Minibinder variants against bacterial endoribonuclease YbeY

The starting design, a 69-residue minibinder, sat with its four-stranded sheet against bacterial endoribonuclease YbeY.

Target sequence: MNVFLSDEQDRPVDAVSLRNFAVRVLEEEGYAADTELAVVLVGAKQMTDYNERFMDRKGPTDVLAFPIEDLVAGSAPRRLRDEPPVALGDVFLCPEEIEARARAEGFVYDDFLHLLLAHGILHLLGYDHDDDTTADAMEKREDELLALIGRSLG

Starting design: GLKIPKRFKFVYEGEDPVYIIVNIYPYEKKGEPMYVVIITVDSNEGVRTEPVRLDDEEVEEFIKFLEAQ

Predicted complex (target, then binder):
């Protein structure tokens, strides 16, 4: 897996663990070993700017996902041996906002950070939460993936 | 204008290889075509990412520039 992780902020993050988890998520979802993904860690000021400029929404958010491909959840594309790698897109995470939400909800910060990384990746893979059924399925998958690395939100 | 995302990848081979990835994502703001351009550079100094917003004219010029590289 070609996971490009960029840390553009000051809050402590176990970047190796996050990168390894992103690789694990793509493997469990059936993606080829040369699949490409960018993960970007940003501060609250930068995330607020991006959320307002790109999403036309106010304030910071914890995760933004920009998909390159129009993929279907649970159906990783079959690729011929010589086809170019699938490039999934970009996931932005805001550790400062994630820590604030973890504190408010009583989650362990590092577990919640990993969960939201999975959440962002699953969006790139075609999962959604537009209704209660798809939301429940996506949350269940996130919990399953998090459990593979010995983590849970409680 | 661009209707679907577009991606460019540039690789400088050598002792210290540099990878430059440019992902261009179309969206609309108040009926106007706009674009999020996310540039990632992977080098011996680490991975760095810069997002930029461009309008339709700016992205057309930028794509022409990238295609000439």
């Amino acid at each position: 897996m070609n996971v490009f992780l960029s840390d553009e902020q000051d809050r402590p993050v176990d970047a190796v663990s996050l990168r390894n988890f992103a690789v694990r998520v793509l493997e469990e979802e059936g993606y080829a070993a040369d699949t490409e993904l960018a993960v970007v860690l940003v501060g609250a000021k930068q995330m607020t700017d991006y959320n307002e400029r790109f999403m036309d929404r106010k304030g910071p958010t914890d995760v933004l996902a920009f998909p390159i491909e129009d993929l279907v959840a649970g159906s990783a594309p079959r690729r011929l041996r010589d086809e170019p790698p699938v490039a999934l897109g970009d996931v932005f995470l805001c550790p400062e906002e994630i820590e604030a939400r973890a504190r408010a909800e009583g989650f362990v910060y590092d577990d919640f950070l990993h969960l939201l990384l999975a959440h962002g990746i699953l969006h790139l893979l075609g999962y959604d939460h537009d209704d209660d059924t798809t939301a429940d399925a996506m949350e269940k998958r996130e919990d399953e993936l998090l459990a593979l690395i010995g983590r849970s939100l409680g | 204008g661009l209707k679907i995302p577009k991606r460019f990848k540039f690789v400088y081979e050598g002792e210290d290889p540099v990878y430059i990835i440019v992902n261009i994502y179309p969206y609309e703001k108040k009926g106007e075509p706009m674009y999020v351009v996310i540039i990632t550079v992977d080098s011996n100094e680490g991975v760095r990412t810069e997002p930029v917003r461009l309008d339709d004219e700016e992205v057309e010029e930028f794509i022409k520039f990238l295609e000439a590289q």

The binder's fourth strand made backbone hydrogen bonds to target Ser6 and Glu8. Its middle strands covered target Phe4, Phe54, Phe66 and Phe92 and met target Asp90, while binder Arg7 and Lys9 formed salt bridges with target Glu36. Every structure and every effect on binding described here was predicted by computation, and none was measured. Each trial was compared with the template, the best design at that point.

1. p.Tyr25Leu gave a large predicted loss. On the binder's second strand, Tyr25 had lain against target Phe66, Pro67, Ile68 and Asp90, hydrogen bonding to Asp90 and to the backbone of Phe66 and Asp90. The variant could not be placed reliably, probably because leucine lacks both the ring's reach and its hydroxyl.

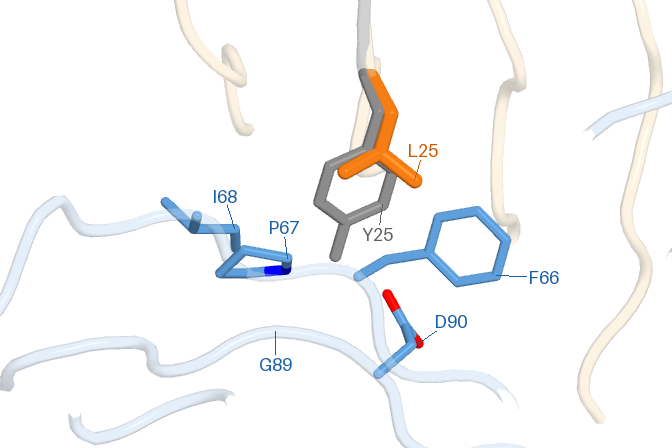
p.Tyr25Leu laid onto the template's pose, with the old side chain in gray, the new one in orange, and target Phe66, Pro67, Ile68 and Asp90 in blue. Here and below, any dashes link polar atoms that lie close in one sampled model; some don't hold up in repeat predictions, and the text doesn't count them.

2. p.Tyr25Asp scored far below the template. No dependable binding mode emerged. Aspartate can accept hydrogen bonds, but it is short and would presumably bring a negative charge close to target Asp90.

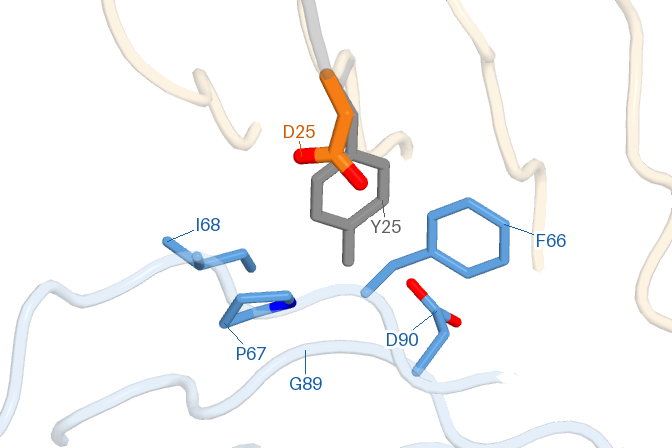
p.Tyr25Asp overlaid on the template's pose, beside target Phe66, Ile68 and Asp90.

3. p.Tyr25Ile with p.Arg53Tyr was far inferior by the score. Binder Arg53 had touched target Phe54 and hydrogen bonded to the backbone of target Arg53, but the variant's contacts were uncertain. Removing Tyr25 could have accounted for the loss, so the effect of tyrosine at binder position 53 remained unknown.

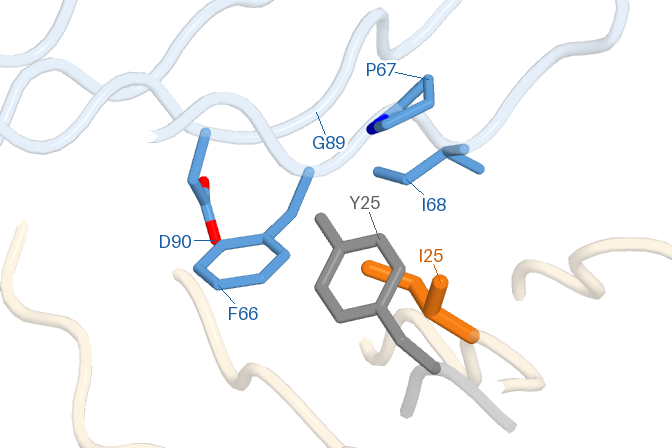
p.Tyr25Ile with target Phe66, Pro67, Ile68 and Asp90.

4. p.Val52Arg was predicted to be neutral and was not kept. Valine and arginine alike only grazed target Phe54, suggesting that this fourth-strand side chain lay mostly outside the interface.

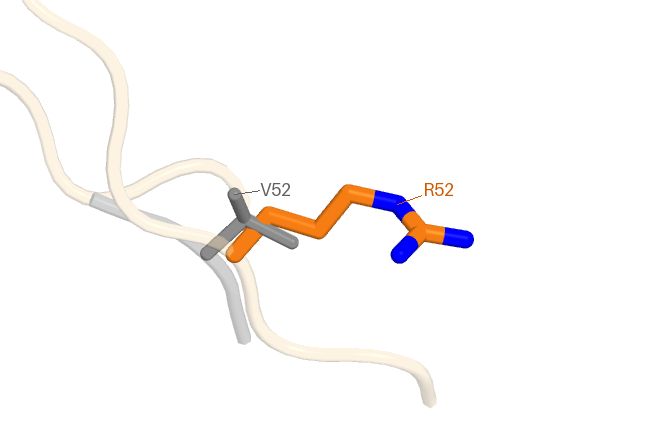
p.Val52Arg, with no target residue near enough to be drawn.

5. p.Tyr25Leu with p.Pro51Ala produced a large predicted loss. Binder Pro51 had nestled among target Tyr50, Phe54 and Phe92, and the variant had no well-defined placement. Since p.Tyr25Leu alone had already been very costly, the alanine's share could not be judged.

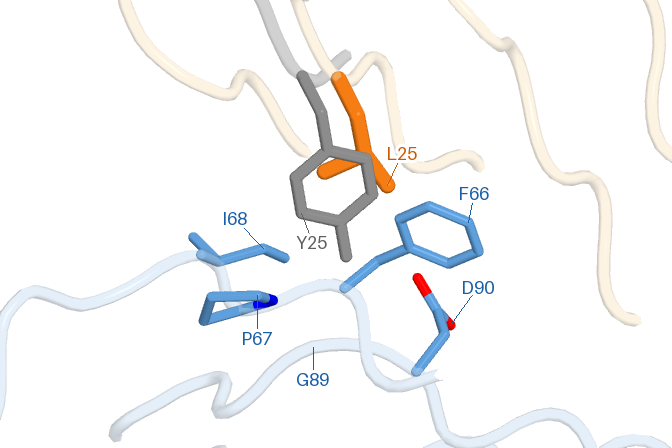
p.Tyr25Leu beside target Phe66, Pro67, Ile68 and Asp90.

6. p.Thr49Val scored below the template. Binder Thr49 had rested on target Val40 and made backbone hydrogen bonds to target Ser6 and Glu8. Valine has a similar shape and the same backbone groups, so those contacts did not explain the loss, and the variant's own pose was too uncertain to help.

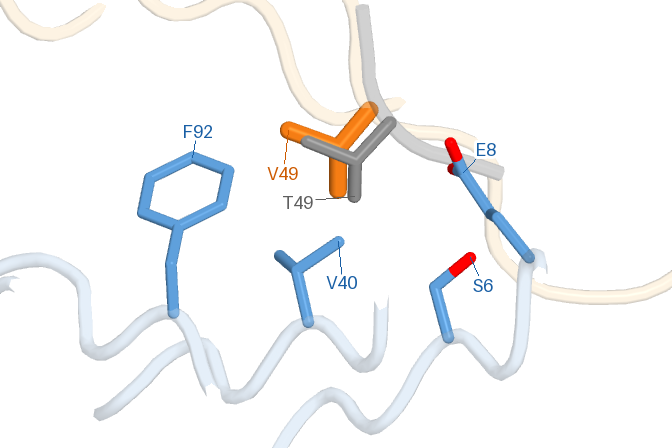
p.Thr49Val with target Ser6, Glu8, Val40 and Phe92.

7. p.Asn23Arg with p.Arg53Glu was predicted to be deleterious. Binder Asn23 had touched target Ile68 and hydrogen bonded to target Asp90. The new charges might seem to complement target Asp90 and Arg53, yet no convincing complex formed. Arginine may have been too bulky at position 23, although neither substitution was tested alone.

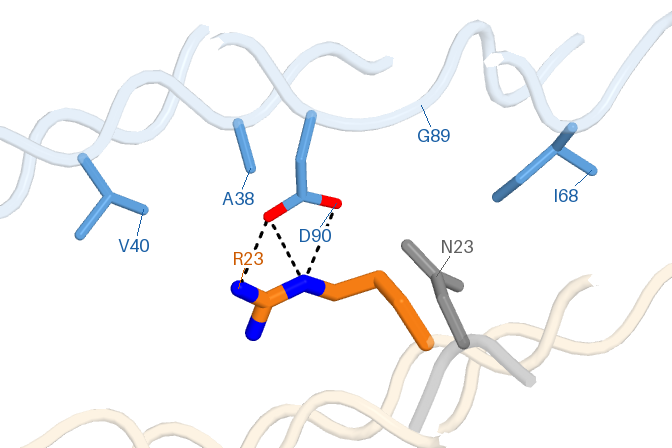
p.Asn23Arg among target Ala38, Val40, Ile68 and Asp90.

8. p.Ile4Arg with p.Tyr19Leu brought a large predicted gain, and the variant became the template. Neither original residue had made a lasting contact with the target. Binder Arg4 now formed a salt bridge from its loop to target Asp70, and binder Leu19 settled against target Phe4, although binder Asn23 lost its contact with target Ile68. The added charge pair and the extra hydrophobic cover could each have helped, but their contributions were not separated.

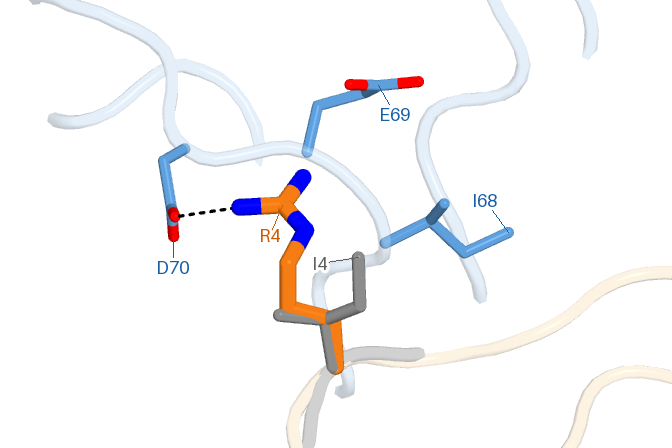
p.Ile4Arg beside target Ile68, Glu69 and Asp70.

9. p.Arg48Tyr was inferior to the new template by the score. Binder Arg48 had only brushed target Ser6 and Glu8, whereas tyrosine leaned on Glu8. Elsewhere, binder Arg4 lost its salt bridge to target Asp70, and binder Val36 and Pro51 parted from target Phe66 and Phe54, respectively. The local contact apparently came at the expense of the wider fit.

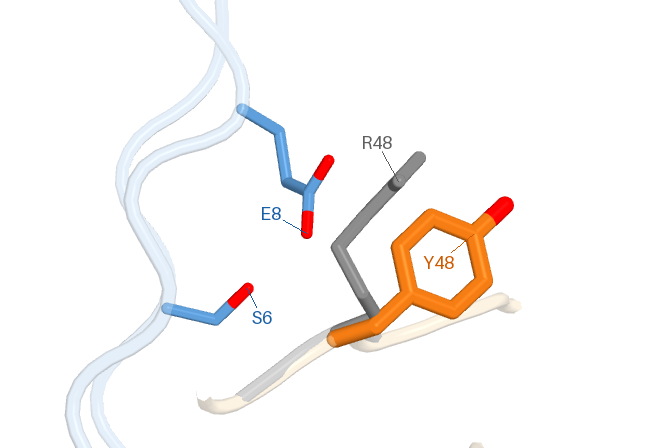
p.Arg48Tyr beside target Ser6 and Glu8.

10. p.Arg53Leu scored above the template and was carried forward. The binder's arginine had touched target Phe54, while leucine lay against both Phe54 and target Arg53, though binder Pro51 slipped off Phe54. A nonpolar side chain plausibly suited this helical patch because it covered the ring without bringing a positive charge near the target's arginine.

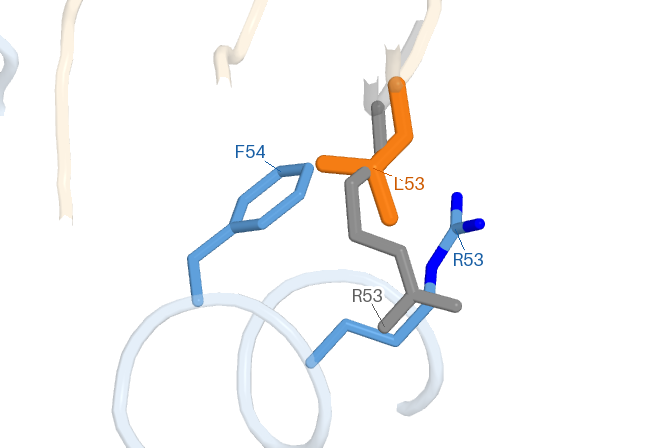
p.Arg53Leu with target Arg53 and Phe54.

11. p.Tyr27Ile was predicted to be beneficial and joined the template. Both side chains contacted target Phe54 from the binder's second strand. Binder Pro51 regained its contact with that ring, while binder Leu53 lost touch with target Arg53. The smaller, branched isoleucine may have let the sheet fit more closely around Phe54.

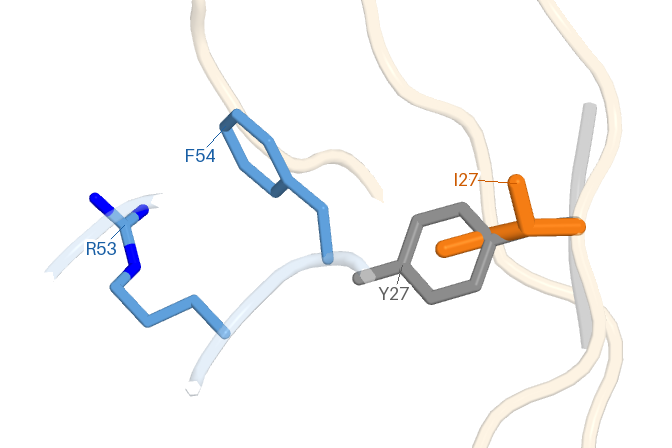
p.Tyr27Ile beside target Arg53 and Phe54.

12. p.Thr49Val with p.Lys64Glu scored level with the template, which was retained. Binder Val49 kept the contact with target Val40 and the backbone hydrogen bond to target Glu8, but not that to Ser6. Position 64, in the binder's helix, had no persistent target contact in either form. The contrast with trial 6 could have reflected a more tolerant template or the accompanying substitution.

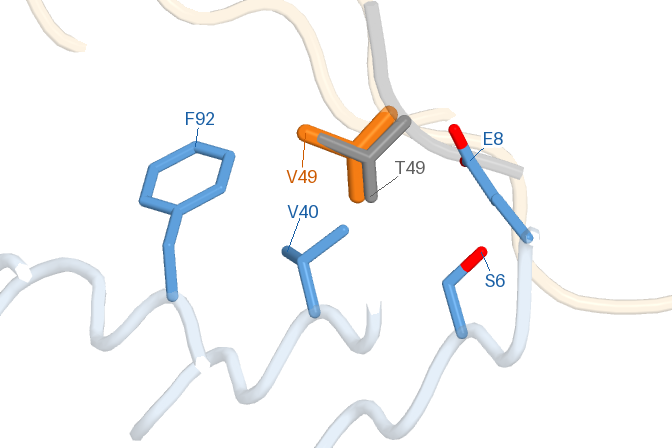
p.Thr49Val among target Ser6, Glu8, Val40 and Phe92.

13. p.Tyr25Leu with p.Arg48Met scored far below the template. Binder Leu25 reached only target Phe66 and made none of the tyrosine's hydrogen bonds, and binder Thr49 lost its backbone bond to target Ser6. Binder Met48 skimmed target Ser6 and Glu8 much as arginine had, which pointed to position 25 as the likelier cause.

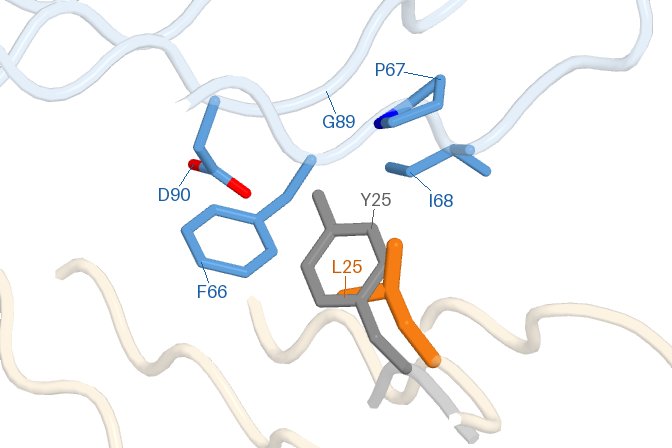
p.Tyr25Leu with target Phe66, Pro67, Ile68 and Asp90.

14. p.Pro51Leu gave neither a predicted gain nor a loss and was not adopted. Leucine occupied the same aromatic cluster of target Tyr50, Phe54 and Phe92. Binder Thr49 gained a hydrogen bond to target Ser6, while binder Lys29 lost the salt bridge to target Asp56 that it made in the template. These changes may have balanced out.

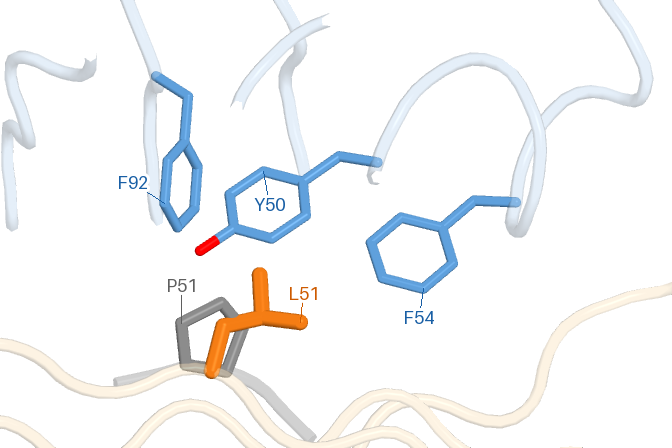
p.Pro51Leu among target Tyr50, Phe54 and Phe92.

15. p.Asp42Gly led to a predicted loss. Asp42, on the binder's third strand, had rested against target Phe4, and glycine left no stable contact there. Removing the side chain probably uncovered part of the ring, and glycine's flexibility may also have loosened the strand.

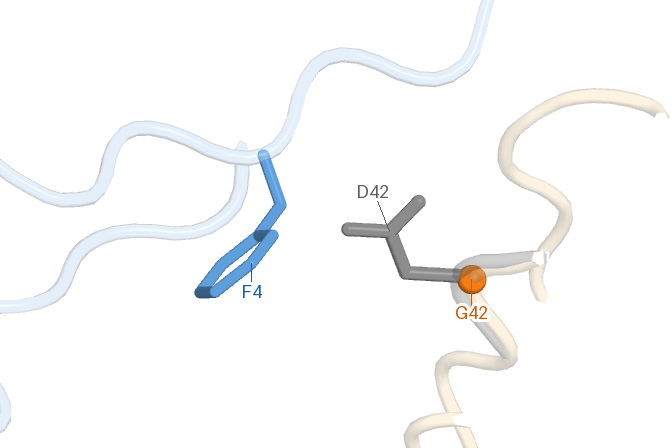
p.Asp42Gly beside target Phe4.

16. p.Tyr25Met was predicted to be strongly deleterious. Methionine retained only the contact with target Phe66, and the backbone bond from binder Thr49 to target Ser6 disappeared again. Like the other replacements at this position, it apparently could not supply tyrosine's combination of a broad ring and a hydrogen-bonding tip.

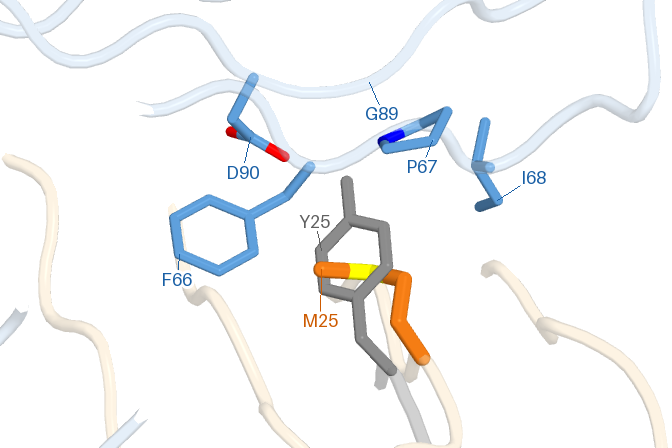
p.Tyr25Met with target Phe66, Pro67, Ile68 and Asp90.

17. p.Arg7Met with p.Pro51Met was inferior by the score. Binder Arg7 had formed a salt bridge with target Glu36 and touched target Ala87, whereas Met7 met target Ile68 instead. Binder Met51 preserved the contacts with target Tyr50, Phe54 and Phe92. The lost charge pair was therefore the more plausible cause, though no variant isolated it.

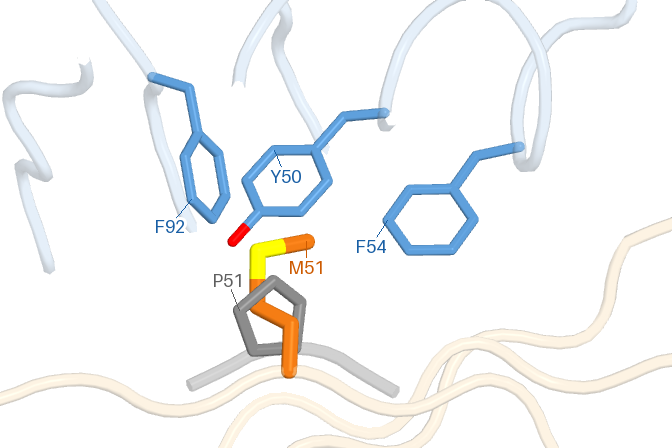
p.Pro51Met among target Tyr50, Phe54 and Phe92.

18. p.Pro51Asn scored about the same as the template and was not kept. Asparagine stayed against target Tyr50 and Phe54 and added a hydrogen bond to Tyr50, but no longer reached Phe92. Binder Thr49 gained a hydrogen bond to target Glu8 and lost its backbone bond to target Ser6. The new polar contacts may have offset what was lost.

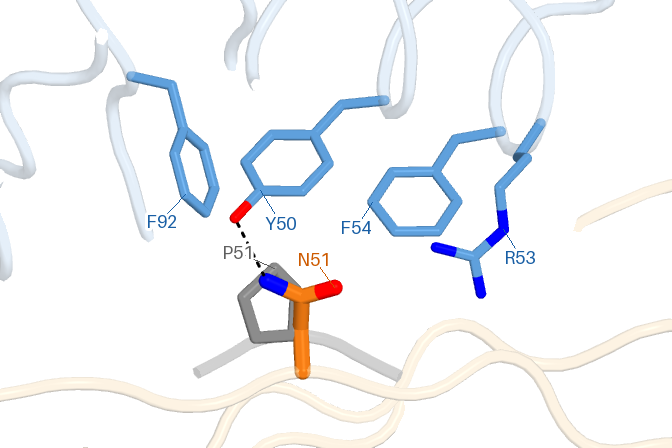
p.Pro51Asn with target Tyr50, Arg53, Phe54 and Phe92.

19. p.Lys30Arg was neutral by the score, leaving the template unchanged. From this binder loop, both side chains made only marginal contact with target Asp56, so exchanging one positive residue for another presumably altered little.

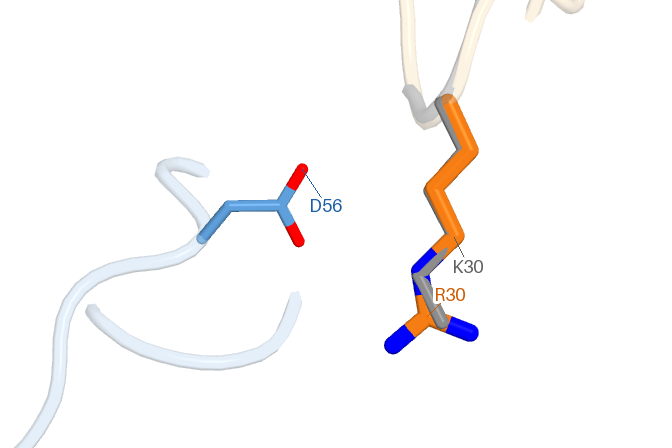
p.Lys30Arg near target Asp56.

The best design overall was the template set in trial 11, carrying p.Ile4Arg, p.Tyr19Leu, p.Tyr27Ile and p.Arg53Leu. It scored far above the starting design, and its interface was predicted with confidence.

Final design: GLKRPKRFKFVYEGEDPVLIIVNIYPIEKKGEPMYVVIITVDSNEGVRTEPVLLDDEEVEEFIKFLEAQ

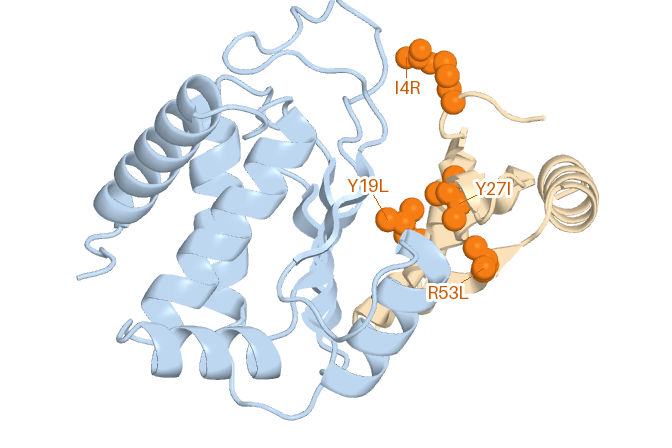
The whole final complex, with the target in pale blue, the binder in pale orange and the side chains that differ from the start as orange spheres.

Against YbeY, the predictions favored a tyrosine at binder position 25, with its ring against target Phe66, Pro67 and Ile68 and with hydrogen bonding to target Asp90, which binder Asn23 also engaged. They favored aliphatic side chains around the target's aromatic rings: binder Ile27 and Leu53 at target Phe54, and binder Leu19, tested only together with Arg4, at target Phe4. Positive side chains faced the target's acidic residues, with binder Arg4 at Asp70, Arg7 and Lys9 at Glu36, and Lys29 at Asp56. Binder Ile21, Val36 and Ile38 supplied further hydrophobic contact but were never varied, and binder Val47 and Thr49 held the backbone pairing with target Ser6 and Glu8.

Binder position 51 accepted proline, leucine or asparagine, and positions 30 and 52 tolerated arginine. The predictions argued most strongly against replacing binder Tyr25. They also disfavored glycine at binder position 42, tyrosine at 48, valine at 49 in the starting design and, less certainly, giving up Arg7 or Asn23.